Shaping a nanobody against a Limnobacter dehydratase

Our target is 4a-hydroxytetrahydrobiopterin dehydratase from Limnobacter, possibly one domain of it: MKTPRPPSDWEGEKCRHITAKDQWSLSEIQAQLALFDGWSVQTSAQEGKALSLWRSWQPGQFGAVKAMVDCTCQLADQEDHHPEVTFSYGAIEVHWSTHSAGGISDNDWICAAKLDRLFKGLNSVET

Our starting binder is a nanobody: QVQLQESGGGLVQPGGSLRLSCAASGTVIGLKAMGWYRQAPGKERELVASILGKDFTSYAESVEGRFTISRDNVKNTLYLQMNSLKPEDTAMYYCRDILRDSWGQGTQVTVSS

Numbering runs sequentially along each chain, with no antibody scheme. The structures and binding changes here are model predictions, and none has been observed experimentally.

The site joins a helical stretch of the target, from A64 to Q78, with R117, L118 and the loop just beyond. From the binder's CDR1, G30 makes a backbone hydrogen bond to target Q74, and K32 rests against target D70. From CDR2, L52 covers target A67, C71 and L122, while F56 covers target A64 and A67. From CDR3, I98, L99 and D101 all engage target R117. Every mutation is made in the binder, on the current lead.

We begin with G30S+L31I+L52F+L99R, and here is the call: predicted binding is sharply down. The model cannot place this variant reliably. Binder L99 had nestled against target C71, Q74, L75 and L118, so arginine plausibly pushes charge into a largely oily patch, though four changes share the blame.

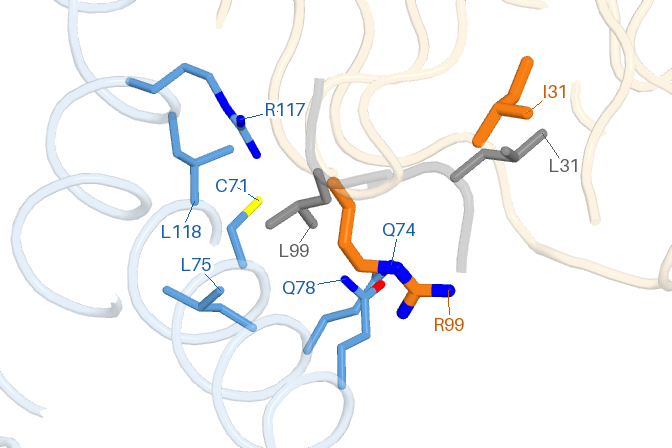
L99R and L31I, overlaid on the earlier pose near target C71, Q74, L75 and L118, with old side chains gray, new ones orange and target residues blue. Dashes in these pictures mark polar contacts in a single prediction; the discussion ignores those that don't recur across predictions.

Next we compute L52I+L99R against the current lead, and the outcome is strongly negative for binding. Again no dependable pose emerges. Arginine remains a suspect, but isoleucine branches closer to the backbone than leucine and may also fit poorly against target A67 and C71.

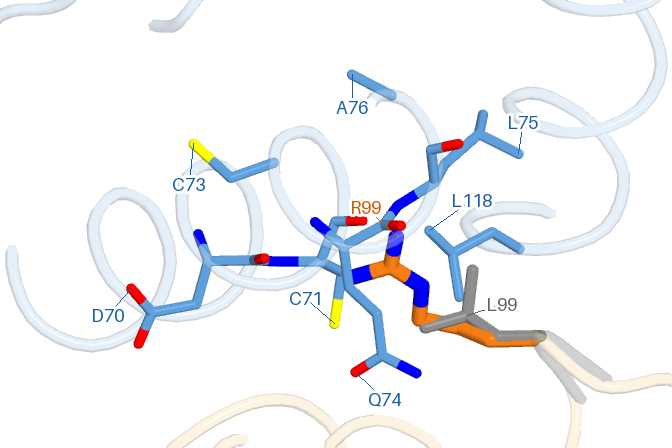
L99R, overlaid on the earlier pose near target C71, Q74, L75 and L118.

For the L99F variant, predicted affinity falls relative to the current lead. Phenylalanine keeps the hydrophobic character, yet its placement is uncertain. In these surroundings, the rigid ring may not settle where leucine did.

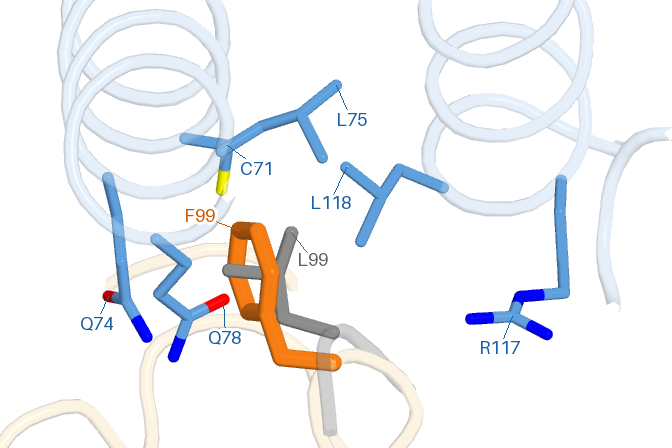
L99F beside target C71, Q74, L75 and L118.

The call for G30Y+G53A is that predicted binding drops steeply, with no trustworthy pose. Binder G30 had bonded to target Q74, and G53 grazed target A67 and C71. Replacing glycines costs both room and backbone freedom, and either could matter.

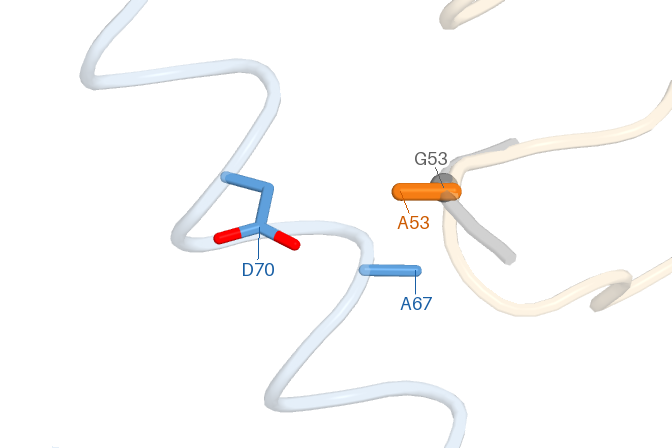
G53A, overlaid on the earlier pose near target A67 and D70.

Computed against the current lead, L99D comes out heavily unfavorable. We have no reliable new contacts to read, but aspartate probably loses leucine's cover over target L75 and L118 while bringing a charge that is costly to bury.

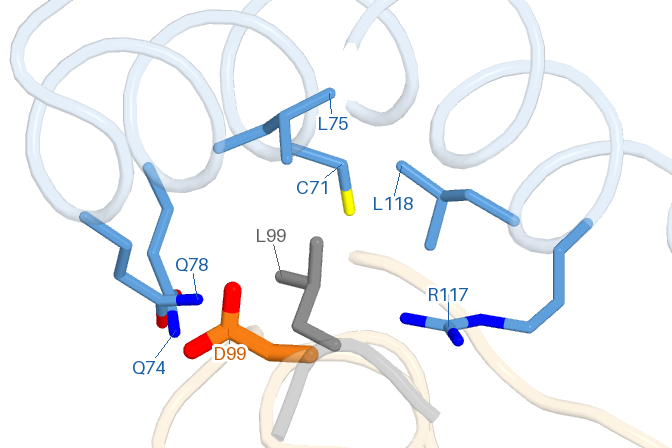
L99D, overlaid on the earlier pose near target C71, L75, R117 and L118.

With F56I+S58V, predicted affinity falls. Binder F56 had lain across target A64 and A67, while S58 brushed the loop around target G121. The new arrangement is unresolved, so we cannot separate losing the ring from losing the hydroxyl.

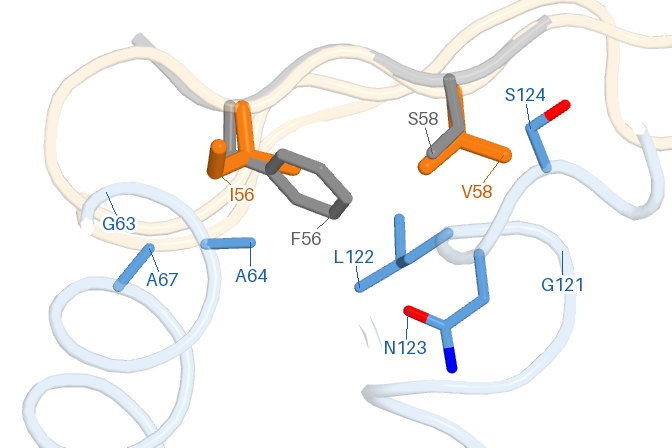
F56I and S58V, overlaid on the earlier pose near target A64, A67, G121 and L122.

Here is the call for I98L: predicted binding is up. The backbone hydrogen bond to target R117 survives, although the side chain's contact with target L118 fades. Elsewhere, binder L47 now meets target K120, and binder S58 meets target G121. Moving one methyl group seems to let the nanobody reseat itself. This becomes the current lead.

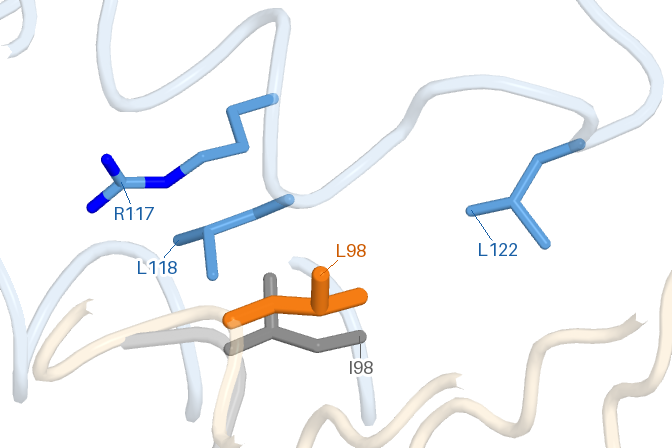
I98L beside target R117, L118 and L122.

Setting L52Y against that lead, the computed outcome is strongly negative. Binder L52 sits among target A67, M68, C71 and F119, and with tyrosine the model finds no convincing fit. A large ring with a polar tip probably suits this hydrophobic hollow poorly.

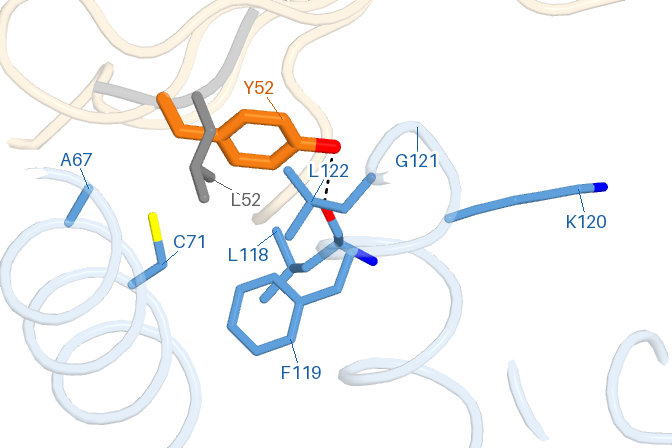
L52Y beside target A67, C71, L118 and F119.

For L52F+L98I, predicted affinity falls a long way, and the pose is again uncertain. This undoes our earlier gain at 98 while putting another ring at 52. It is consistent with crowding there, without isolating it.

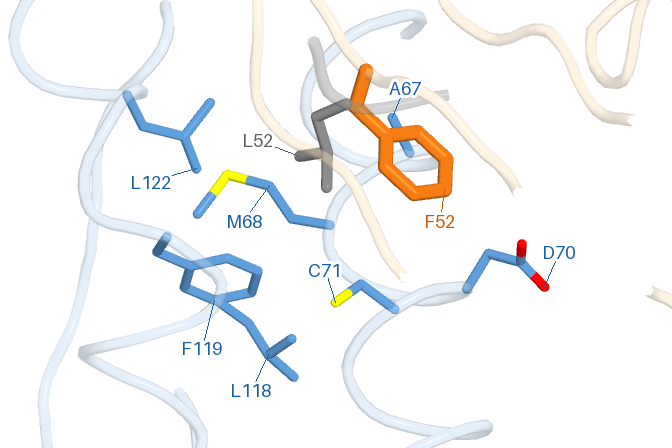
L52F beside target A67, M68, C71 and F119.

The call on G53Q is that predicted binding goes down. Glycine only skimmed target A67, whereas glutamine leans on target D70 and hydrogen-bonds to target Q74. But binder K32 loses the salt bridge it has in the lead to target D70, and binder L52 loses target M68. The new contacts apparently cost more than they bring.

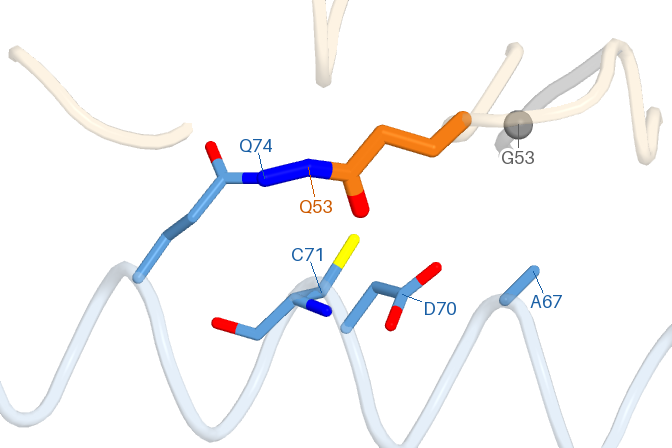
G53Q beside target D70, C71 and Q74.

We compute K32N+A33G+F56I+L99F against the current lead, and the outcome is positive for binding. Binder N32 trades the salt bridge with target D70 for a hydrogen bond to target Q74. G33 gives up alanine's faint contacts. I56 keeps target G63, A64 and A67, and exchanges Q61 for L122. F99 adds target C71 to Q74, L75 and L118, keeping a backbone bond to Q78 but losing the one to R117. Binder L52 shifts from target A67 and M68 toward L118, which binder L98 also regains.

Notice that L99F and F56I both appeared in earlier losing rounds. Perhaps glycine at 33 makes room for the ring, but no single mutation can take the credit. All four go into the current lead.

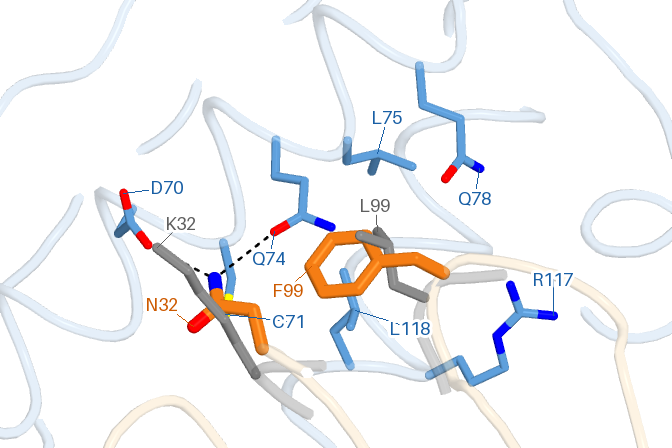
L99F and K32N beside target D70, C71, Q74, L75 and L118.

For K54P+S58V, predicted affinity falls sharply, leaving no credible pose. Binder S58 had been hydrogen-bonding to the backbone of target K120, which valine's side chain cannot do. Binder K54 had no stable contact, but proline could distort CDR2.

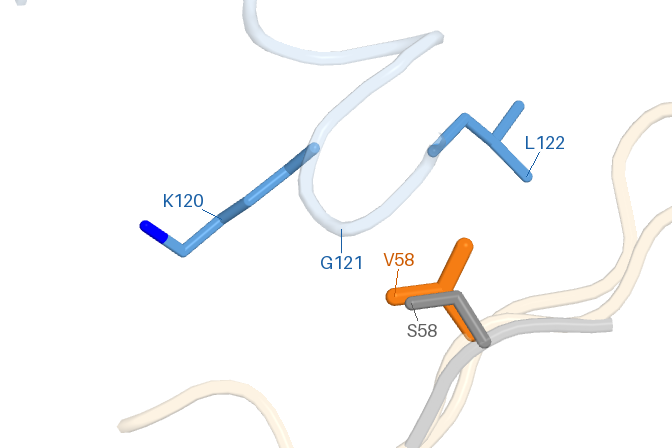
S58V, overlaid on the earlier pose near target K120, G121 and L122.

Here is the call for N32Y: predicted binding is far down. Asparagine's compact amide had reached target Q74. Tyrosine is probably too bulky to reproduce that bond, though the model offers no firm placement.

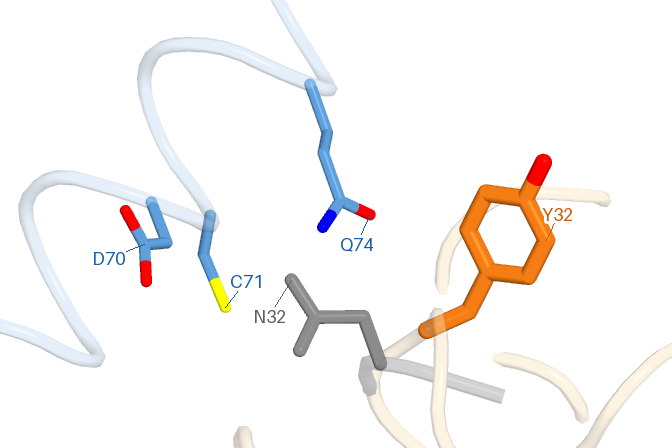
N32Y beside target D70, C71 and Q74.

Computed against the current lead, I29S+S58N is favorable. Binder position 29 goes from no lasting contact to a light touch on target Q74. N58 stays against target G121 but loses serine's bond to target K120, and binder I56 lets go of target L122. These contacts do not explain the gain. Both mutations join the current lead.

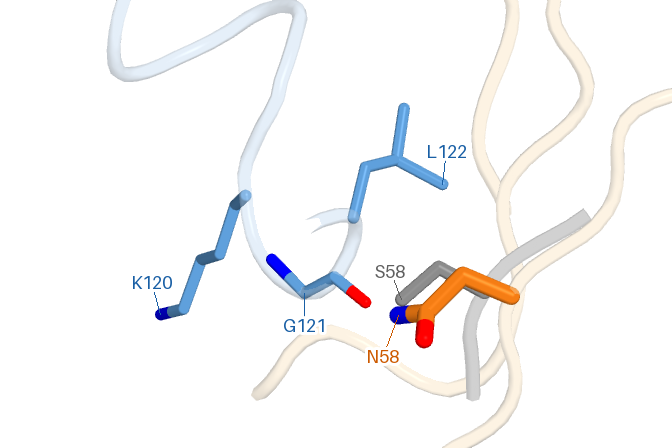
S58N beside target K120, G121 and L122.

For S29Q+G33V+I56L+F99H, predicted affinity falls steeply, and the binder has no settled position. Histidine puts a more polar ring on the patch around target L75 and L118, and valine adds bulk nearby. Either is a plausible cause, as are the other two changes.

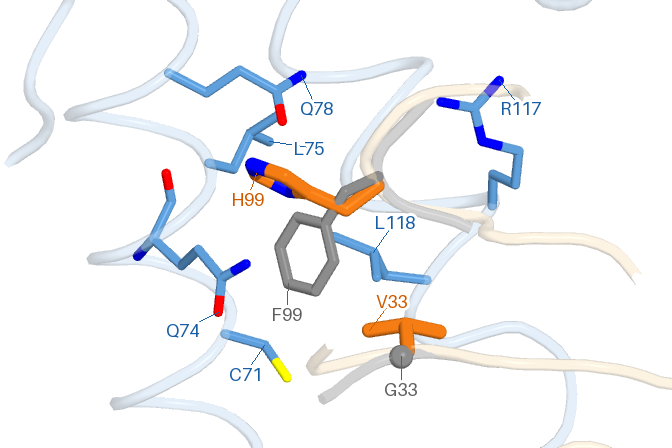
F99H and G33V, overlaid on the earlier pose near target C71, Q74, L75 and L118.

The call for I56R+N58T is a large drop in predicted binding. Binder I56 had covered target G63, A64 and A67, which offer arginine no countercharge, while threonine puts a branch beside target G121. Without a reliable pose, both explanations stay tentative.

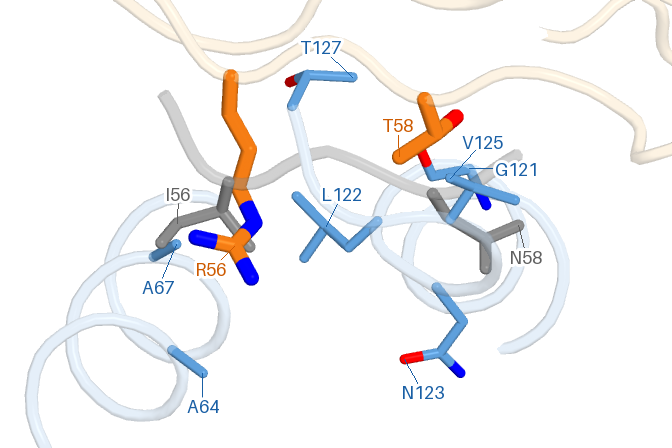
I56R and N58T beside target A64, A67, G121 and L122.

Comparing G53Y+N58V with the current lead, the computed outcome is strongly negative, and the placement is doubtful. Binder G53 has no persistent contact, but it may still need to be small. Valine also removes the polar group facing target G121.

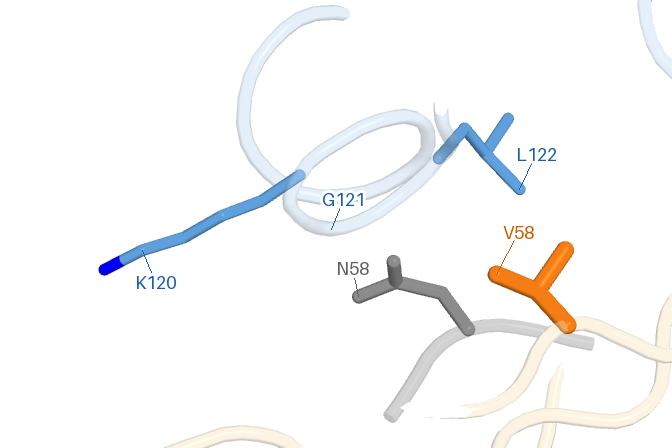
N58V beside target K120, G121 and L122.

For K54P+N58V, predicted affinity falls markedly. This time we have a pose. Binder P54 stays clear of the target, V58 touches target G121 and L122, and binder L98 and D101 gain contact with target R117. Yet binder N32 loses its hydrogen bond to target Q74, which may outweigh the extra packing.

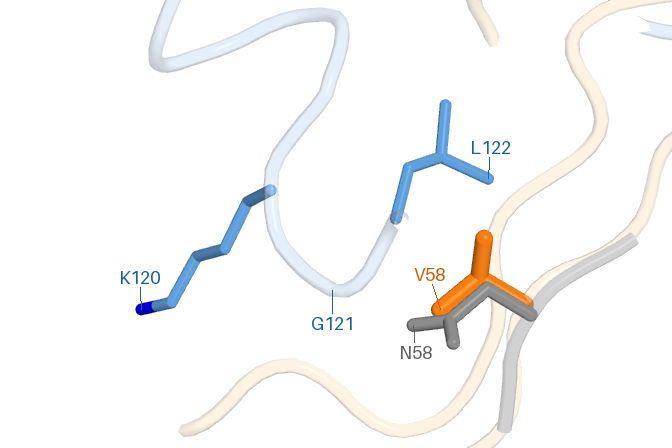
N58V shown with target K120, G121 and L122.

And here is the call for G33Y+R100K: predicted binding is sharply down. Glycine had just grazed target L118, while tyrosine presses on target C71 and Q74 and hydrogen-bonds to the latter. Binder F99 gains packing against target Q78, and K100 loses arginine's faint contacts with target Q78 and R117. Once more binder N32 loses target Q74, perhaps displaced by the tyrosine.

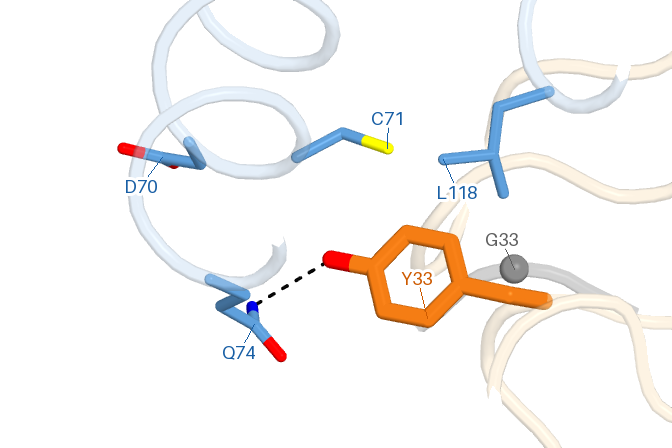
G33Y beside target D70, C71, Q74 and L118.

Our best design therefore carries I29S+K32N+A33G+F56I+S58N+I98L+L99F. It is predicted to bind far better than the start, with moderate confidence in the modelled interface.

Its sequence is: QVQLQESGGGLVQPGGSLRLSCAASGTVSGLNGMGWYRQAPGKERELVASILGKDITNYAESVEGRFTISRDNVKNTLYLQMNSLKPEDTAMYYCRDLFRDSWGQGTQVTVSS

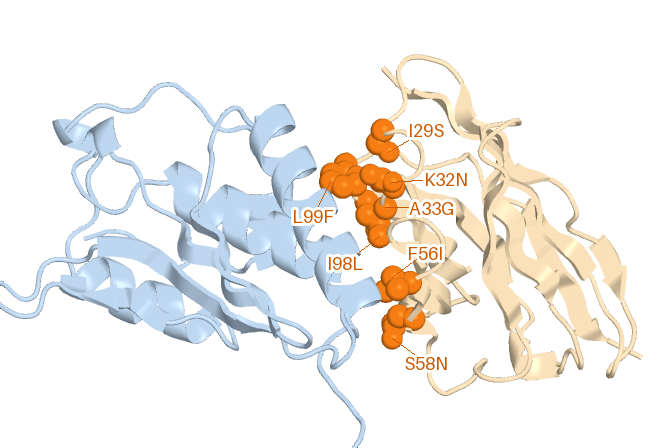
The final complex, with the target pale blue, the binder pale orange and side chains that differ from the start as orange spheres.

So what does this target want? The predictions favor a fitted hydrophobic center. That means binder L52 against target C71, L118 and F119, and binder I56 over target G63, A64 and A67. It also means binder F99 across target C71, Q74, L75 and L118, although the ring is favored only alongside its companion mutations.

Around that center, they favor a compact amide at binder 32 to bond with target Q74, and a small polar residue at binder 58 beside target G121. Leucine is preferred to isoleucine at binder 98, whose backbone holds target R117. Binder D101 keeps its salt bridge to that arginine, despite the like charge of binder R96 nearby, and framework L47 rests on target K120.

The predictions argue against charge at binder 99, rings at 52 and 32, and bulk in place of the glycines at 33 and 53. Valine at 58 and proline at 54 appear only in losing variants, though neither is tested alone. Above all, judge a new contact by what it displaces, because several variants here gain contacts and still lose predicted affinity.